Mutating an antibody against an Aminobacterium OB-fold protein

The starting design was an antibody Fv, the paired variable domains of a heavy chain (HC) and a light chain (LC). It had no reliably predicted position on its target, a nucleic acid binding OB-fold protein (tRNA/helicase-type) from Aminobacterium. All structures and binding effects here were computed rather than observed.

Target sequence: MIENTVKISGRLHFIEGVQEQISRMGKYVAFSVRQDTPWEDGSIRHDFLLMRAFDSDIKEWLRDKEEGTPVRIEGKIRSSAGSGEMYVQVEKIEKITIC

Starting design: VH: EVQLQESGPSLVKPSQTLSLTCSVTGDSITSDRWSWIRKFPGNKLEYMGYIDYDGDTEYHPSLKSRISITRDTSKNQHYLQLSSVTTEDTATYYCANGNGDYWGEGTLVTVSA VL: DIVLTQSPATLSVTPGDSVSLSCRASQSIQDALHWYQQKSHESPRLLIKYAKRRLSGIPSRFSGSGSGTDFTLSINSVETEDFGMYFCQQGYSKLRTFGGGTKLEIK

The predicted pose of the binder on its target:
């Protein structure tokens, strides 16, 4: 059995809204999860982790969410057939509270 | 417009395998998750399970030992098999897409000797 | 194992009455609660998604409220075409669960 599981939390970052795009696998919504990590010197490292949502529930859930909404995501790492670009195929997403 | 239609036998004998087909038009079955749901004579709905866009399945725990959901992407169809049926499996069987926007018309399956 | 409990099992009303249908989840499902209507010999029809989002084409007399574990479908001034079964469904997990249903019938 192949292991491929990702658990990520951060803040929603919409690249071009929630517009559907088409791939060989199907229609999806592309977005990012932003993670901000402070360095010791007080500066901030910004990571934008690429996400694709194929599930119609998840796409619909995303439609009314605001930029910066804190979320927890479960999914798996995939690569795009054309470019080889890596992304998280989102399997579960939920809004969370960050203190 | 996405349309779903269930097909298969309306009468199945106890201990046999119930086999149903869901034919999908208007979209590719690789673009969403696809579900089987049944409605019992007492107006109870049971979510039986799904097959998702990359072919993975998950089933209701009470059905795991005797249910199988499969697909044929070249025919744009997905299938339900339920083995070892009893009269308690008499129900109207529906297929639907992942978010519930599209449902088939349903097909009544009676399990009777 | 997310269990949804609908109450009451049956509502007998006269057209023009206003009613509320309850759905309670065994654990928090945030806003992932959907409401279906099913009339005799028809497929289930989505009315409300995510507790409060009425779908296009659904009359404004239908509304939903709640979050977490307690949810309500309200029908203001019931019309004769509204009689039938109403089900809640949790969309929190891919493996869905339905409530037991509420039958809305004419008095």
């Amino acid at each position: 059995m192949i292991e491929n599981t990702v658990k990520i939390s951060g803040r929603l970052h919409f690249i071009e809204g929630v517009q559907e795009q088409i791939s060989r696998m199907g229609k999806y919504v592309a977005f990012s999860v932003r993670q901000d990590t402070p360095w010791e010197d007080g500066s901030i490292r910004h990571d934008f982790l690429l996400m694709r949502a194929f599930d119609s529930d998840i796409k619909e859930w995303l439609r009314d969410k605001e930029e910066g909404t804190p979320v927890r995501i479960e999914g798996k790492i995939r690569s795009s057939a054309g470019s080889g670009e890596m992304y998280v195929q989102v399997e579960k997403i939920e809004k969370i509270t960050i203190c | 417009e996405v349309q779903l239609q269930e097909s298969g036998p309306s009468l199945v004998k106890p201990s046999q395998t119930l086999s149903l087909t869901c034919s999908v038009t208007g979209d590719s079955i690789t673009s969403d998750r696809w579900s089987w749901i049944r409605k019992f004579p007492g107006n109870k709905l049971e979510y039986m399970g799904y097959i998702d866009y990359d072919g993975d399945t998950e089933y209701h725990p009470s059905l795991k030992s005797r249910i199988s959901i499969t697909r044929d992407t070249s025919k744009n169809q997905h299938y339900l098999q339920l083995s070892s049926v009893t009269t308690e499996d008499t129900a109207t069987y529906y297929c639907a897409n992942g978010n519930g926007d599209y449902w088939g018309e349903g097909t009544l399956v009676t399990v009777s000797a | 194992d997310i269990v949804l409990t609908q109450s009451p099992a049956t509502l007998s009303v006269t057209p023009g009455d206003s009613v509320s249908l309850s759905c309670r989840a065994s654990q928090s499902i945030q806003d992932a609660l959907h409401w279906y209507q099913q009339k005799s010999h028809e497929s289930p029809r989505l009315l409300i998604k995510y507790a409060k989002r009425r779908l296009s084409g659904i009359p404004s007399r239908f509304s939903g409220s709640g979050s977490g574990t307690d949810f309500t479908l309200s029908i203001n001034s019931v019309e004769t075409e509204d009689f039938g079964m109403y089900f809640c469904q949790q969309g929190y997990s891919k493996l869905r669960t339905f409530g037991g249903g509420t039958k809305l019938e004419i008095k």

Residues are numbered sequentially along each chain, not by an antibody scheme, and antibody residues are marked HC or LC.

In round 1, the HC Arg33Gly + HC Asn97Leu variant showed poorer predicted binding than the start. It removed a positive side chain from CDR-H1 and made a polar CDR-H3 position hydrophobic. Neither design had a dependable pose, so contacts could not explain the result.

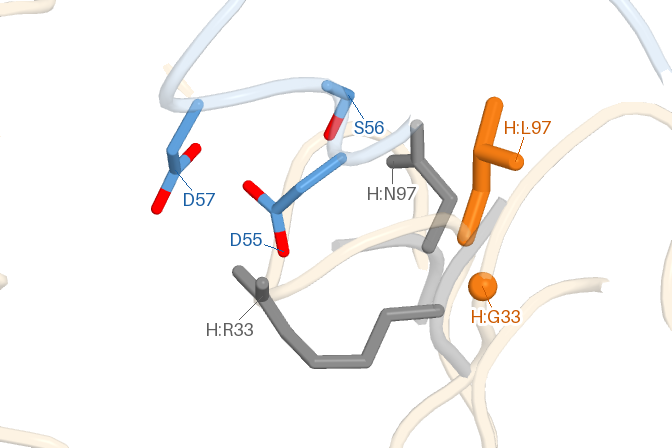
HC Arg33Gly + HC Asn97Leu near target Asp55, Ser56 and Asp57, with old side chains gray, new ones orange and target residues blue. Here and below, any dashes link polar atoms that lie close in one sampled model; the text counts only contacts that most of the models share.

In round 2, the predicted effect of HC Tyr53Asp + HC Gly98Gln was unfavorable. An acid replaced an aromatic ring in CDR-H2, and CDR-H3 lost a flexible glycine. The antibody's placement stayed uncertain.

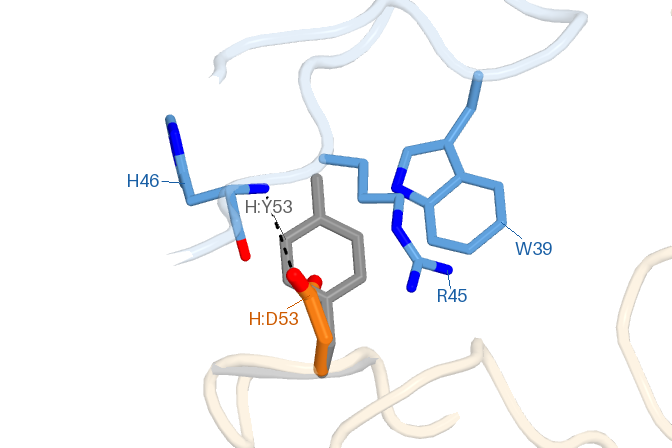
HC Tyr53Asp, overlaid near target Trp39, Arg45 and His46.

In round 3, the HC Asp32Glu + LC Ala32Glu mutant looked like a step backward in the model. It lengthened an acid in CDR-H1 and added another in CDR-L1, again without a trustworthy interface.

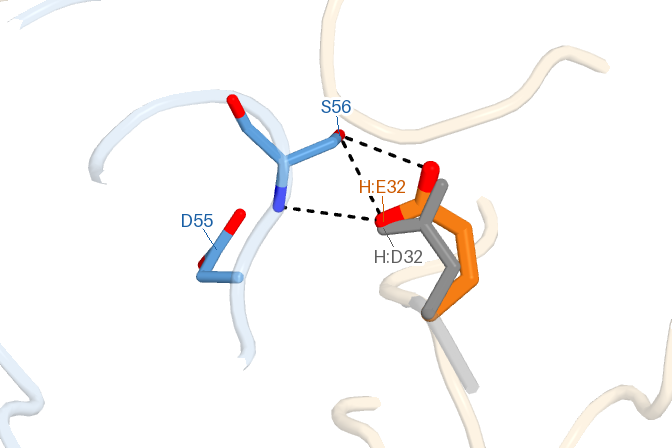
HC Asp32Glu near target Asp55 and Ser56.

In round 4, HC Asp32Ser + LC Arg96Asn showed poorer computed binding. Charged side chains in CDR-H1 and CDR-L3 became neutral and polar, and the pose remained unresolved.

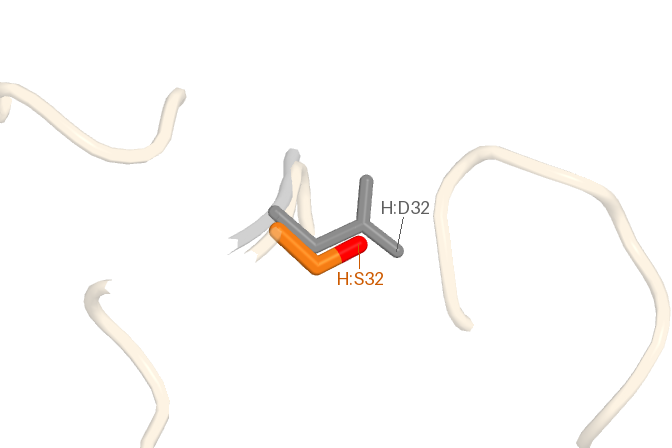
HC Asp32Ser in overlay, with no target residue near enough to draw.

In round 5, the modelled effect of HC Asn99Tyr + LC Arg96His was unfavorable. Both CDR3 loops gained a ring and the LC lost a positive charge, but no reliable contacts emerged.

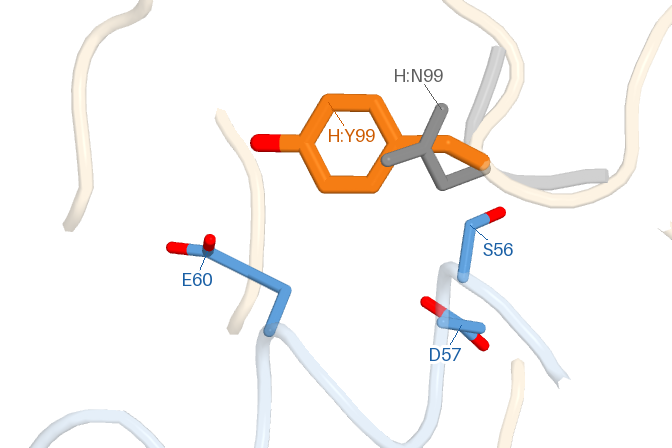
HC Asn99Tyr near target Ser56, Asp57 and Glu60.

In round 6, HC Asp32Lys + LC Arg53Gln looked like a predicted setback. Reversing a charge in CDR-H1 and removing one in CDR-L2 did not settle the pose. The start remained the best design so far.

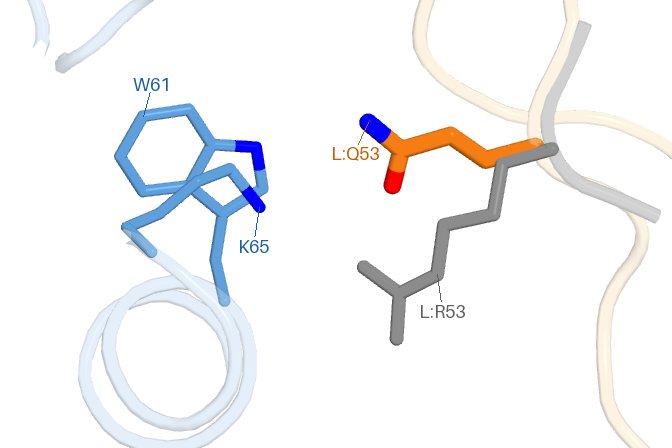
LC Arg53Gln, overlaid near target Trp61 and Lys65.

In round 7, the LC Tyr92Phe variant showed better predicted binding and became the best design so far. The CDR-L3 ring lost only its hydroxyl and made no consistent target contact, which left the gain unexplained. This design did have an interpretable pose, with HC Arg33 paired with target Asp55 and Asp57, and LC Lys49 with target Glu60.

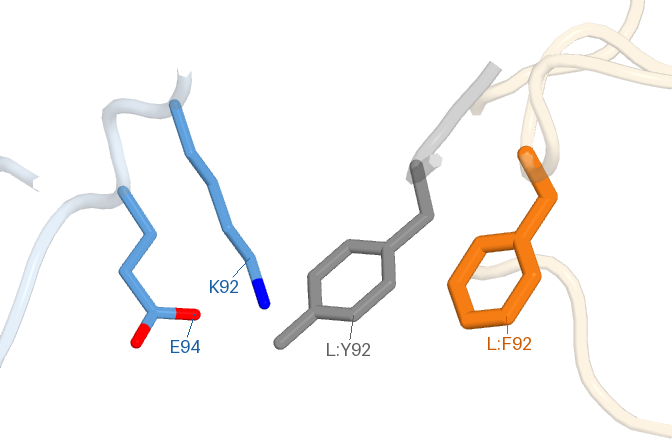
LC Tyr92Phe near target Lys92 and Glu94.

In round 8, the computed effect of HC Ser31Pro + LC Lys49Arg was essentially null, and the pair was not kept. HC Ser31 had grazed target Met25, Gly26 and Phe54, whereas proline rested against Gly26, and neighboring HC Asp32 lost its packing and a hydrogen bond with target Ser56. At framework position LC 49, arginine preserved the packing and salt bridge with target Glu60. Gains elsewhere, including a salt bridge from LC Asp31 to target Lys65, may have balanced the losses.

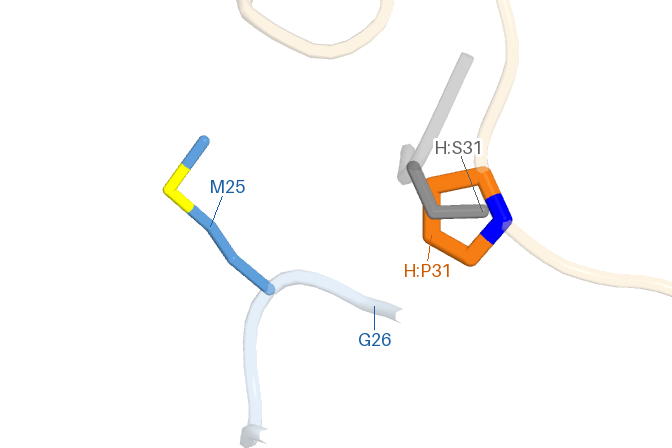
HC Ser31Pro, overlaid near target Met25 and Gly26.

In round 9, the HC Arg33Tyr mutant honestly looked like a large step backward in predicted binding. Arginine had formed salt bridges with target Asp55 and Asp57, and with tyrosine the antibody could no longer be placed reliably. As a lone mutation, this suggested that the acidic patch needed a positive partner, which a neutral ring could not supply.

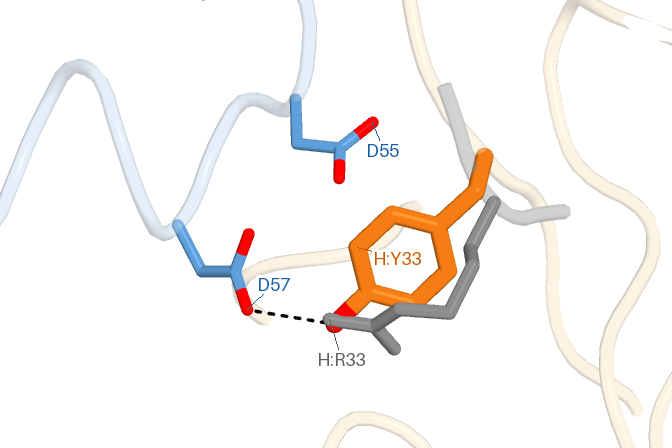
HC Arg33Tyr near target Asp55 and Asp57.

In round 10, the predicted effect of HC Asp27Pro + HC Asn99Asp was strongly unfavorable. HC Asp27 had hydrogen-bonded to the backbone of target Lys27, while HC Asn99 had lain against target Ser56 and Asp57, its backbone bonded to Ser56. The variant had no dependable pose. A new acid beside target Asp57 may have been repelled, though proline could also have distorted CDR-H1.

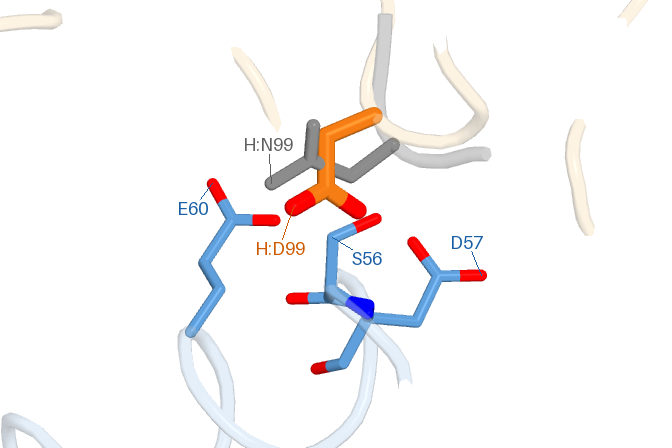
HC Asn99Asp, overlaid near target Ser56, Asp57 and Glu60.

In round 11, HC Arg33Asp + LC Tyr50Ser showed far poorer modelled binding. An acid replaced the arginine that had bridged target Asp55 and Asp57, and a small serine replaced the ring lying against target Glu60. The pose became uncertain. Charge repulsion was a plausible cause, although the two mutations' effects could not be separated.

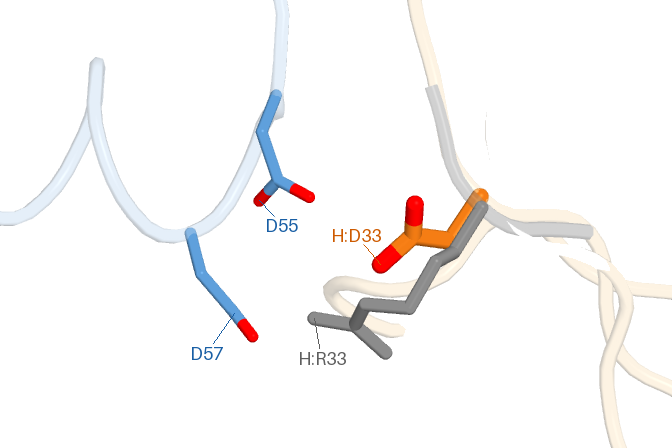
HC Arg33Asp, overlaid near target Asp55 and Asp57.

In round 12, the HC Tyr53His + LC Ala32Met mutant looked like a predicted improvement, and both mutations were carried forward. HC Tyr53 had leaned on target Glu91, whereas the smaller histidine fitted against target Phe54 and Gln89 and hydrogen-bonded to Asp55. LC Ala32 had made no lasting contact, but methionine reached target Trp61, whose broad ring suits a flexible hydrophobic partner. HC Arg33 also gained contacts with target Asp55, although HC Asp52 came near the like-charged target Glu91. Either mutation, or both, could have supplied the benefit.

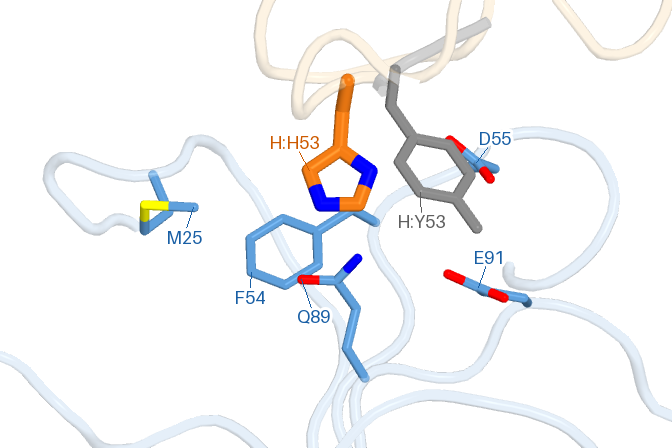
HC Tyr53His among target Met25, Phe54, Asp55, Gln89 and Glu91.

In round 13, the LC Phe92Tyr reversion showed roughly unchanged predicted binding, so phenylalanine stayed. Both rings lay against target Glu94, and tyrosine added a hydrogen bond to it. That bond may only have replaced bonds to water. The earlier advantage of phenylalanine was not apparent in this background.

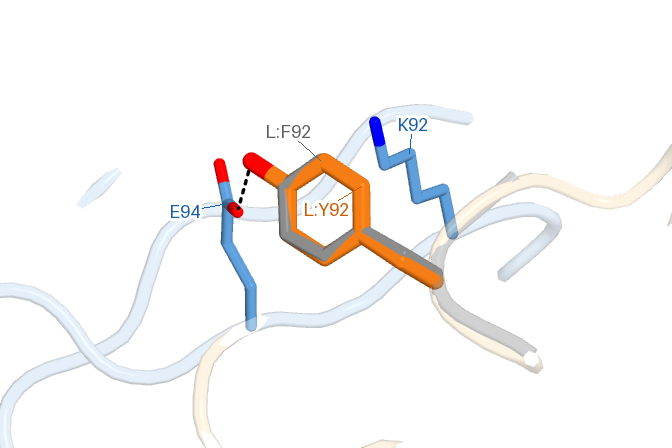
LC Phe92Tyr near target Lys92 and Glu94.

In round 14, the computed effect of LC Arg53Lys + LC Gly91His was strongly favorable, making this the best design so far. LC Lys53 kept the salt bridge that arginine had made with target Asp64. LC Gly91 had lacked a stable contact, whereas histidine pressed against target Asp57 and hydrogen-bonded to it. Further hydrogen bonds joined HC Asn97 to target Ser56, LC Tyr50 to the target Asp57 backbone, and HC Arg33 to the target Glu91 backbone. Among the losses was the salt bridge from HC Arg33 to target Asp57. Filling the space beside Asp57 was a plausible explanation, but neither mutation was tested alone.

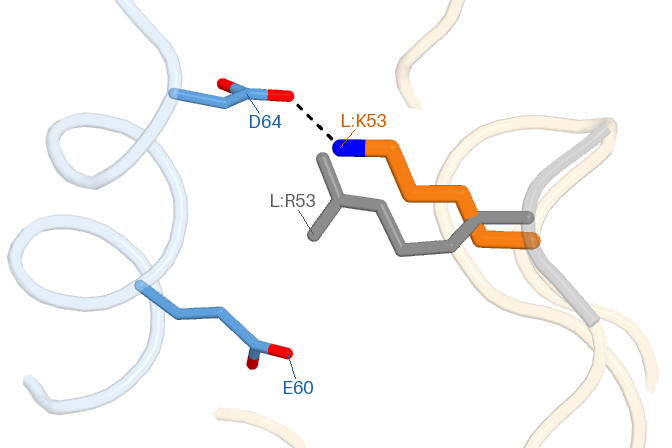
LC Arg53Lys near target Glu60 and Asp64.

In round 15, HC Arg33Tyr + LC Tyr50Asp looked like a major step backward in the model. HC Arg33 had held target Asp55 and the Glu91 backbone, while LC Tyr50 had bonded to the target Asp57 backbone and covered Glu60 and Trp61. With both replaced, no reliable pose remained. Round 9 made the loss of arginine the likelier cause.

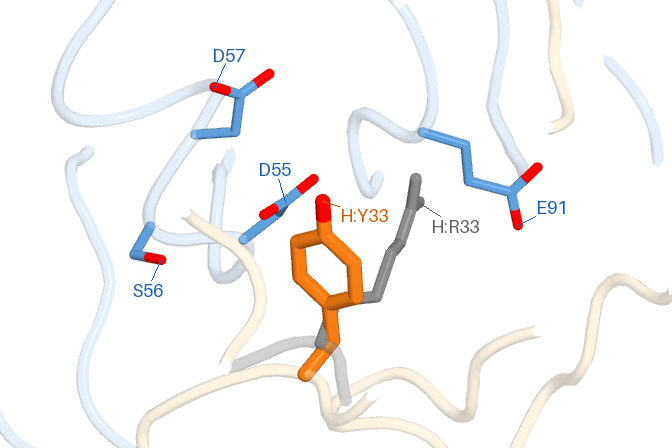
HC Arg33Tyr, overlaid near target Asp55, Ser56, Asp57 and Glu91.

In round 16, the predicted effect of LC Tyr50Asp + LC Lys94Gln was about null, and neither was kept. LC Asp50 gave up the tyrosine's contacts and only brushed target Trp61. LC Gln94 still lay against target Glu91, but without lysine's salt bridge. HC Ser31 also lost hydrogen bonds. CDR-L1 may have compensated, as LC Gln30, Asp31 and Met32 gained contacts with target Glu94, Trp61 and Ile93, respectively. Tolerance of LC Asp50 here further implicated HC Arg33Tyr in round 15.

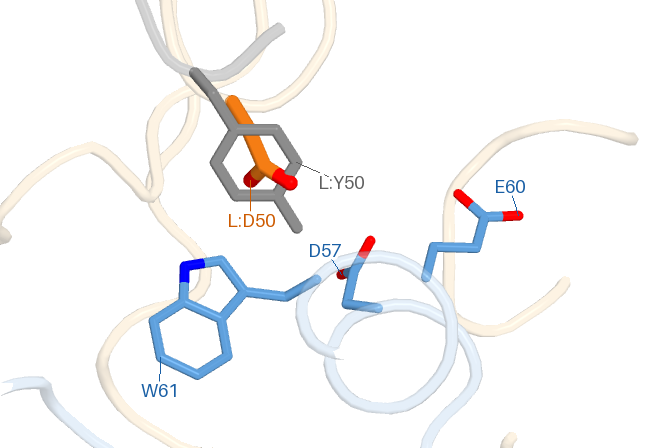
LC Tyr50Asp near target Asp57, Glu60 and Trp61.

In round 17, the HC Ser31Asp + HC Arg33Tyr variant showed far poorer predicted binding. HC Asp31 kept serine's contacts with target Lys27 but lost the backbone hydrogen bond to target Lys59. HC Tyr33 still rested on target Asp55, without the salt bridge or the bond to the Glu91 backbone. CDR-H3 also lost hydrogen bonds to target Ser56 and Glu60. A new salt bridge from LC Lys94 to target Asp55 apparently could not make up the difference.

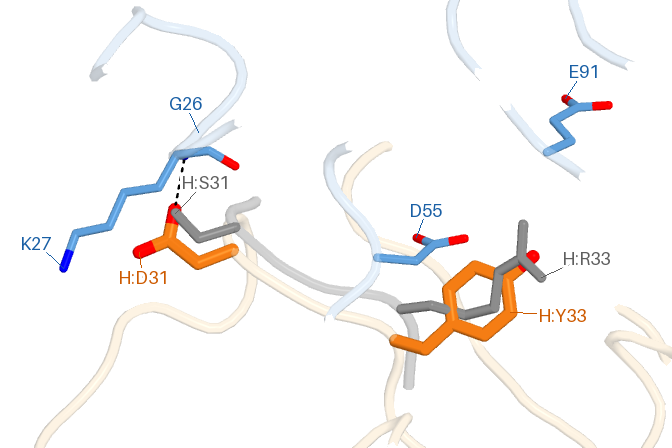
HC Ser31Asp + HC Arg33Tyr near target Gly26, Lys27, Asp55 and Glu91.

The best design overall came from round 14 and carried HC Tyr53His + LC Ala32Met + LC Arg53Lys + LC Gly91His + LC Tyr92Phe. It was predicted to bind far better than the start, with a confidently modelled interface.

Final design: VH: EVQLQESGPSLVKPSQTLSLTCSVTGDSITSDRWSWIRKFPGNKLEYMGYIDHDGDTEYHPSLKSRISITRDTSKNQHYLQLSSVTTEDTATYYCANGNGDYWGEGTLVTVSA VL: DIVLTQSPATLSVTPGDSVSLSCRASQSIQDMLHWYQQKSHESPRLLIKYAKKRLSGIPSRFSGSGSGTDFTLSINSVETEDFGMYFCQQHFSKLRTFGGGTKLEIK

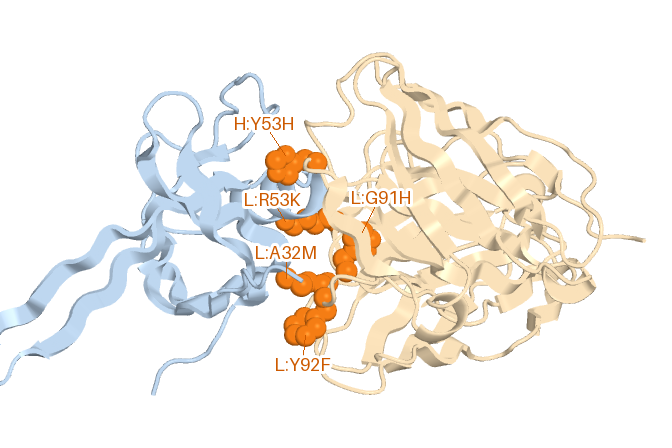
The whole final complex, with the target pale blue, the antibody pale orange and side chains that differ from the start as orange spheres.

For this target, the predictions favored positive side chains facing its exposed acids. The best-supported was HC Arg33 at target Asp55, since every variant that replaced it fared worse. LC Arg96 paired with target Asp55 and Asp57, while LC Lys49, Lys53 and Lys94 met target Glu60, Asp64 and Glu91, respectively. Either lysine or arginine made the bridge at LC 49 and LC 53. Acids found partners elsewhere, HC Asp27 at target Lys27 and HC Asp54 at target Lys76 and Arg78.

Around those charges, the predictions favored compact hydrogen-bonding rings at HC 53, by target Phe54 and Gln89, and at LC 91, by target Asp57, along with a hydrophobic side chain at LC 32 long enough to reach target Trp61. Each of these preferences rested on a paired mutation. Neutral, polar asparagines at HC 97 and HC 99 served target Ser56, and either phenylalanine or tyrosine fitted LC 92 in the later background. LC Tyr50 and LC Lys94 appeared replaceable together despite their contacts. The changes to avoid were removing or reversing the charge at HC 33 and, less certainly, replacing LC Arg96 or putting an acid at HC 99.